Mutating a minibinder against a polyketide cyclase

The target was a polyketide cyclase from Pseudomonadota, or possibly one domain of it. The binding site comprised a helical face, neighbouring loops and a small patch of strand.

Target sequence: MPEVSVTTEFKAPAATVWAAVGDFCGIGKWLPGIQRVEAENEGKRRRVVLPDGKAVVEDEVSRDEAAMSLSYRVVEGPMPFTGYVSTISVRPEASGCSVHWVGKFTPIGPEEKVARLVKGIYGSAMAGLKNYLGES

Starting 89-residue minibinder: MKDIEVDESEFAGLVARLIIAFIFYFAKSPGIDEKSEKAVAKKLKNLYREIINNPKLSEKQKKELEELLDDIIDIFEDYMEYKRRKRRQ

Here is the predicted structure of the unmutated complex.
Amino acid sequence: MPEVSVTTEFKAPAATVWAAVGDFCGIGKWLPGIQRVEAENEGKRRRVVLPDGKAVVEDEVSRDEAAMSLSYRVVEGPMPFTGYVSTISVRPEASGCSVHWVGKFTPIGPEEKVARLVKGIYGSAMAGLKNYLGES
Amino acid sequence: MKDIEVDESEFAGLVARLIIAFIFYFAKSPGIDEKSEKAVAKKLKNLYREIINNPKLSEKQKKELEELLDDIIDIFEDYMEYKRRKRRQ
């Protein structure tokens, strides 16, 4: 089962970055290329609505506020994989912080190409987060 | 002559929109008939053409988008076969 990861450095303090990343249903504030996010299940499920009105539905699986970490899974949506579970976390660094985004999944299609696609999604999302925080 | 290039944040946004559009159009094609698949493929091709014809994109940025498209096409074929098998079950 492939695992992909992206680590992105930020100048902002870890708490500032975690305020954005840890807001599970607020991801639409910084995630590029989507129409909106709808919250369900008291904020434990997010419907990430794509420009054509279809959604990727994701459930928060676990959260650790002290470690600035959360895990989620994809429940439904038009993705070239199954069994997707991911963890995103923020780690303080000497001059800012880093965001670590890890995904594990069973690919539908060529493994290396699906893995590159997932890394591309993570990288584009992190660029959107940098733009949202004024770090571009 | 200097290369003209969009900034990193703007390019990442274009990449994200291309990825999401291709994935979404794959899933929106329920495998019902050939006309629907052709219509989706045409829309994806037009979106890709609009992005890659952006006069602000450098040759490097255009090449990266072309490589992403090639990956997406290969994924599309396997994804559609997976969907067809699930429907027959």
């Amino acid at each position: 089962m492939p695992e992909v990861s992206v680590t992105t450095e930020f100048k902002a303090p870890a708490a500032t970055v975690w305020a954005a990343v840890g807001d599970f249903c607020g991801i639409g504030k910084w995630l590029p290329g989507i129409q909106r996010v709808e919250a369900e299940n008291e904020g434990k499920r997010r419907r990430v609505v794509l420009p054509d009105g279809k959604a990727v539905v994701e459930d928060e699986v676990s959260r650790d506020e002290a470690a600035m970490s959360l895990s989620y899974r994809v429940v439904e949506g038009p993705m070239p994989f199954t069994g997707y579970v991911s963890t995103i976390s923020v780690r303080p660094e000497a001059s800012g912080c880093s965001v670590h985004w890890v995904g594990k999944f069973t690919p539908i299609g060529p493994e290396e190409k699906v893995a590159r696609l997932v890394k591309g999604i993570y990288g584009s999302a992190m660029a959107g987060l940098k733009n949202y925080l004024g770090e571009s | 002559m200097k290369d003209i290039e969009v900034d990193e944040s703007e390019f990442a946004g274009l990449v994200a929109r291309l990825i999401i559009a291709f994935i979404f159009y794959f899933a929106k094609s329920p495998g019902i008939d050939e006309k629907s698949e052709k219509a989706v493929a045409k829309k994806l091709k037009n979106l890709y053409r609009e992005i890659i014809n952006n006069p602000k994109l450098s040759e490097k940025q255009k090449k990266e988008l072309e490589e992403l498209l090639d990956d997406i096409i290969d994924i599309f074929e396997d994804y559609m076969e997976y969907k067809r098998r699930k429907r027959r079950q």

The binder met the site with helices 1 and 3, and each round of mutations was made on, and compared with, the best design so far. All structures and outcomes here were computed, and none was measured.

1. I23D+I75L was predicted to be severely damaging. I23, in helix 1, had rested against target M79, and I75, in helix 3, against target P80, K113, V114 and L117. The mutant could not be placed reliably on the target. Burying a charged aspartate was plausibly costly, although leucine may also have contributed.

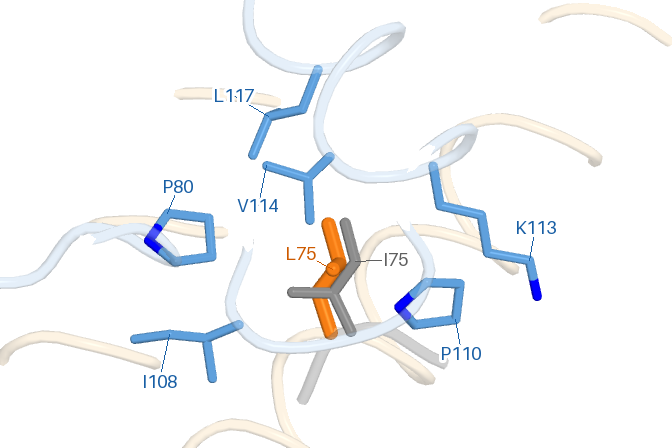
I75L near target P80, K113, V114 and L117, with the old side chain gray, the new one orange and target residues blue. Dashes in these pictures mark polar contacts in a single prediction; the description keeps to bonds found in a majority of the models.

2. F24L was predicted to be beneficial and was carried forward. In helix 1, phenylalanine had lain against target D52; leucine kept that contact and added target L50. The smaller, branched side chain probably fitted this strand and loop better.

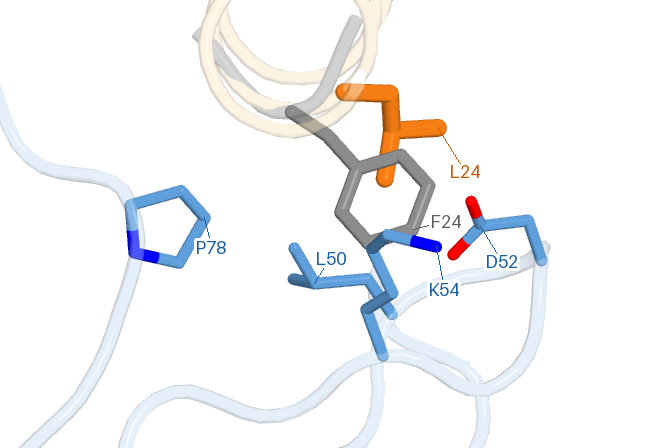
F24L beside target L50, D52, K54 and P78.

3. With F26M+S36A, predicted affinity was much higher, and both mutations were retained. In helix 1, F26 had touched target M79 and P80, whereas methionine lay along P78 and P80. Its flexibility may have suited this nonpolar loop. Position 36, in helix 2, made no lasting target contact, but alanine could have stabilized that helix. Binder E67 also gained a salt bridge to target R116.

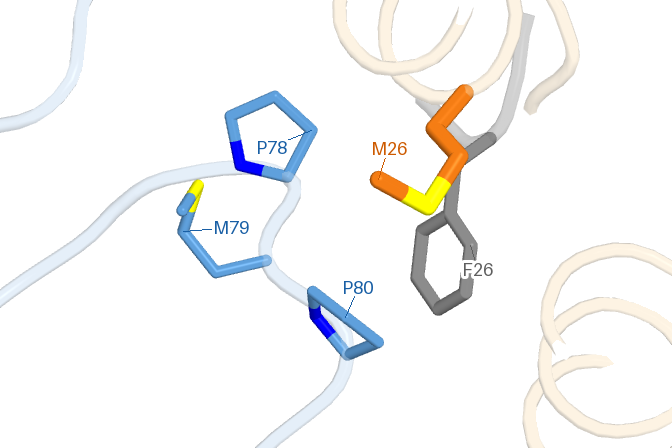
F26M beside target P78, M79 and P80.

4. F22Q+K28R was predicted to weaken binding greatly. F22, in helix 1, had packed against target L117, which glutamine only grazed. In the following loop, arginine lost the faint contact of K28 with target D52. Lost hydrophobic packing seemed the likelier cause.

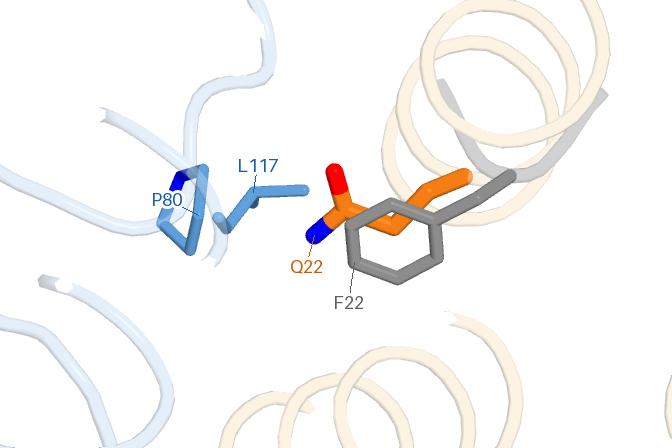
F22Q near target P80 and L117.

5. The predicted effect of I19Y+M26F was strongly negative. In helix 1, tyrosine touched target L117, G120 and I121, as isoleucine had. The restored F26 kept target P78 but lost P80, and binder L24 left target L50. The rigid rings may have disturbed the fit, though neither could be blamed individually.

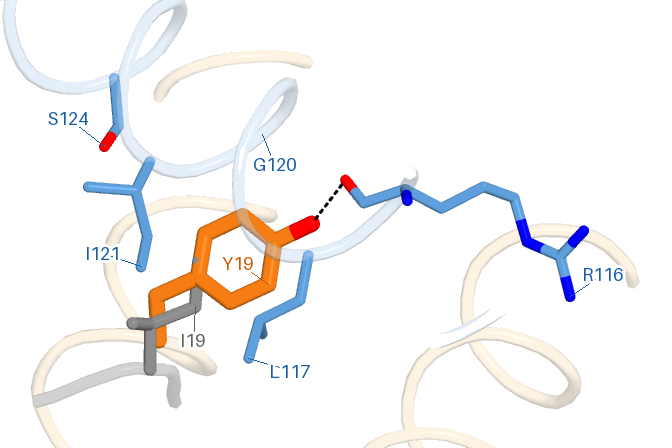
I19Y facing target L117, G120 and I121.

6. F22E was predicted to be highly deleterious. Like glutamine, glutamate scarcely reached target L117, and the bridge from binder E67 to target R116 disappeared. This single mutation supported the inference that position 22 needed a nonpolar side chain to cover the target leucine.

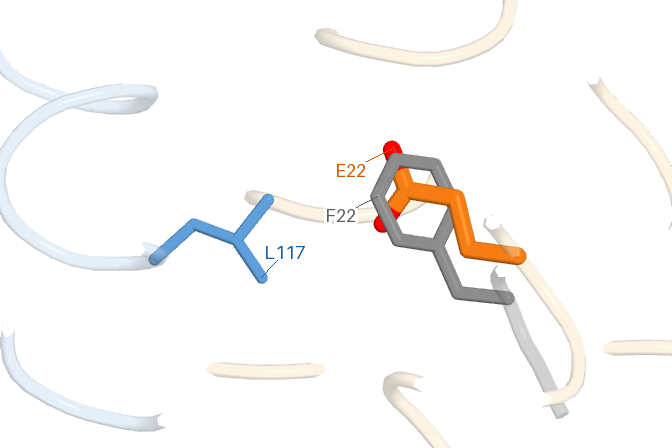
F22E beside target L117.

7. Predicted affinity was lower for S9K+I75V. In helix 1, serine had only brushed target N131 and S136, whereas lysine packed against N131 and hydrogen-bonded to it. Valine kept the partners of I75, but binder I19 lost target L117 and the E67 bridge broke. Looser packing around the shorter valine may have outweighed the new bond.

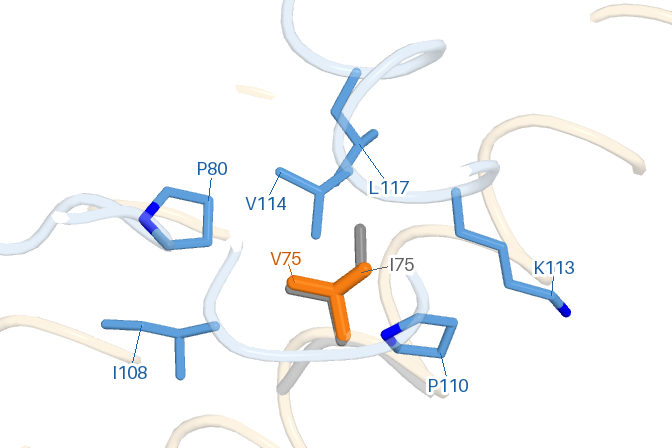
I75V among target P80, K113, V114 and L117.

8. A16W+M26G was predicted to be very damaging. A16, in helix 1, had hardly met target S124; tryptophan covered target L31, P32, I121 and S124 and hydrogen-bonded to the P32 backbone. Glycine, however, gave up methionine's packing on target P78 and P80, and binder F22 lost target L117. Either a gap in a more flexible helix or crowding by tryptophan could have been responsible.

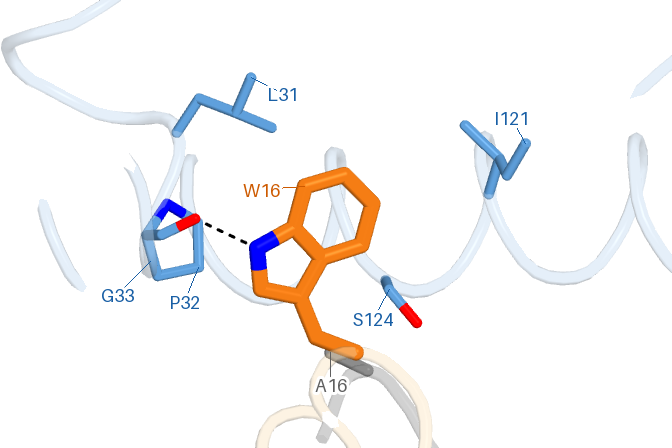
A16W near target L31, P32, I121 and S124.

9. I19W+D71E was predicted to be deleterious. Tryptophan kept target L117 and G120 but lost I121. In helix 3, glutamate preserved the salt bridge from D71 to target R116 while leaving target K113. The binder shifted, perhaps to accommodate the bulky ring, losing the hydrogen bond between its A12 backbone and target S124.

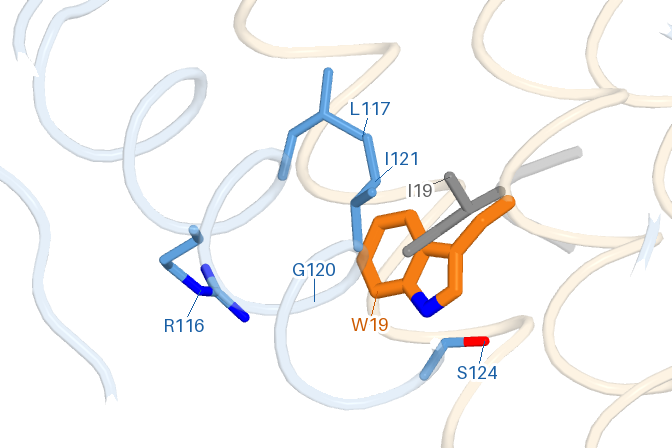
I19W facing target L117, G120 and I121.

10. D74E was predicted to be neutral and was not retained. Both acids at this helix 3 position formed a salt bridge with target K113, and glutamate also reached target P110. Charge apparently mattered more than length.

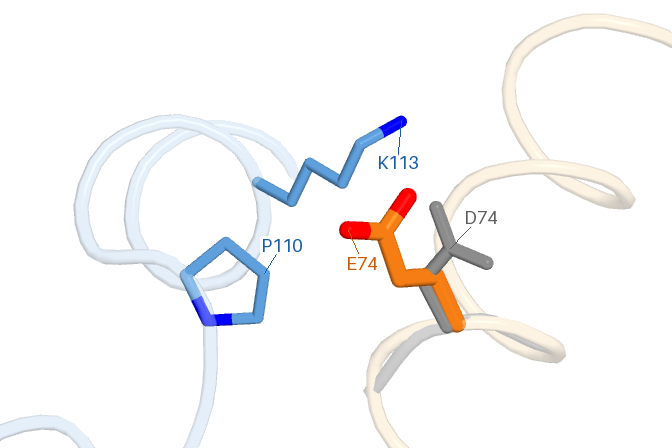
D74E beside target P110 and K113.

11. V15S+I75V was predicted to weaken binding. At position 15, in helix 1, valine and serine alike only skimmed target S124. V75 again kept isoleucine's partners, while binder I19 again lost target L117 and the E67 bridge broke. The repetition pointed to I75V without isolating it.

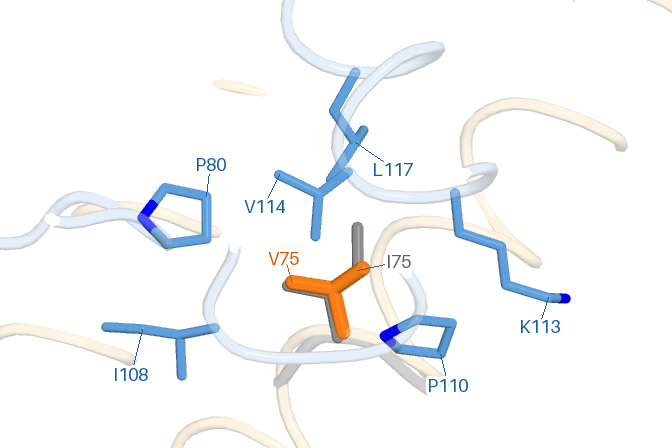
I75V near target P80, K113, V114 and L117.

12. I23V was predicted to be tolerated, with little change, and the best design so far stood. Valine touched target M79 just as isoleucine had, suggesting that a slightly smaller hydrophobic side chain sufficed.

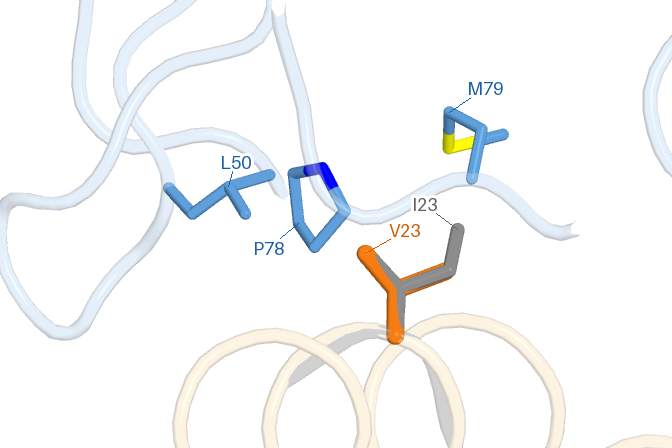
I23V near target L50, P78 and M79.

13. K28N+I32L was predicted to strengthen binding and became the best design so far. Lysine had made only glancing contact with target D52, whereas asparagine hydrogen-bonded to both D52 and K54. A neutral amide can donate to an acid and accept from a lysine, which plausibly explained the gain. Binder position 32, also in the loop, had no persistent target contact, although an indirect contribution remained possible.

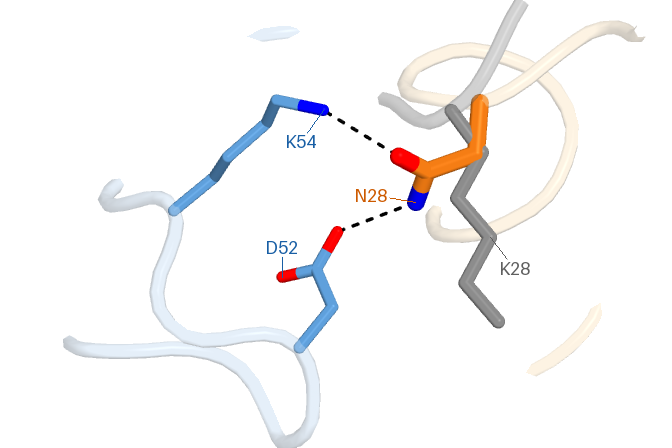
K28N beside target D52 and K54.

14. For I19V, predicted affinity was lower. Valine still touched target L117 and I121, and a few contacts appeared elsewhere, so the contacts alone did not explain the decline. One methyl group fewer may have left the space less well filled.

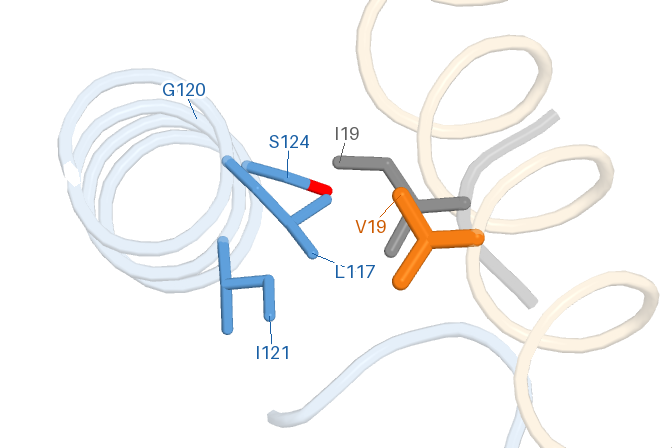
I19V facing target L117, G120 and I121.

15. M26N+D74E had a large negative predicted effect. Methionine had by then spanned target P78, M79 and P80, but asparagine barely reached P78. E74 kept the bridge to target K113 and added P110. Since D74E had been neutral on an earlier background, the short, polar asparagine was the probable cause.

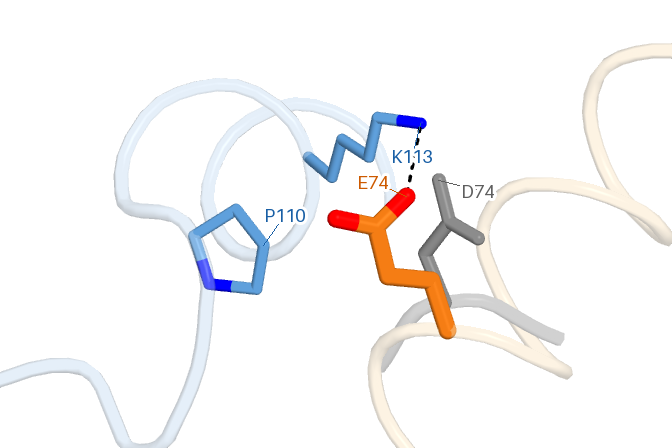
D74E near target P110 and K113.

16. D71Q+D78Y was predicted to be strongly deleterious. Glutamine still touched target R116 but lost the salt bridge to it and the contact with target K113. Further along helix 3, tyrosine added target P110 to aspartate's contact with G109. Removing two negative charges near a basic patch probably outweighed the extra packing.

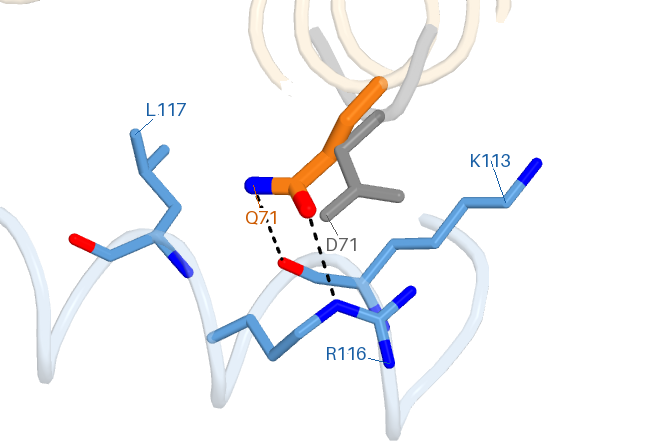
D71Q near target K113, R116 and L117.

The best design overall was design 13, carrying F24L+F26M+K28N+I32L+S36A. Its interface was modelled with confidence, and its predicted affinity was far higher than that of the starting binder.

Final sequence: MKDIEVDESEFAGLVARLIIAFILYMANSPGLDEKAEKAVAKKLKNLYREIINNPKLSEKQKKELEELLDDIIDIFEDYMEYKRRKRRQ

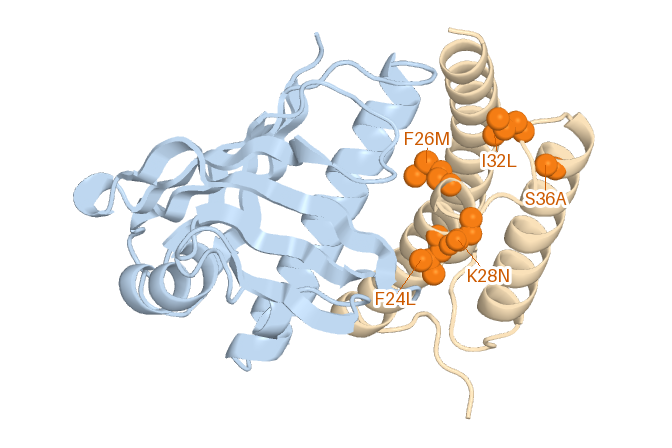
The final complex, with the target pale blue, the binder pale orange and side chains that differ from the start as orange spheres.

The predictions favored a closely fitted hydrophobic centre. On the binder, this meant I19, F22 and I75 around target L117, isoleucine or valine at 23 against target M79, leucine at 24 against target L50, and methionine at 26 along the target's P78–P80 loop. At the margins they favored asparagine at 28 for target D52 and K54, aspartate at 71 for target R116, and either acid at 74 for target K113. The clearest things to avoid were a charge at 22 and shortening I19. Paired mutations also argued, less certainly, against large rings at 19, a charge at 23, glycine or asparagine at 26, valine at 75, and stripping negative charge from helix 3.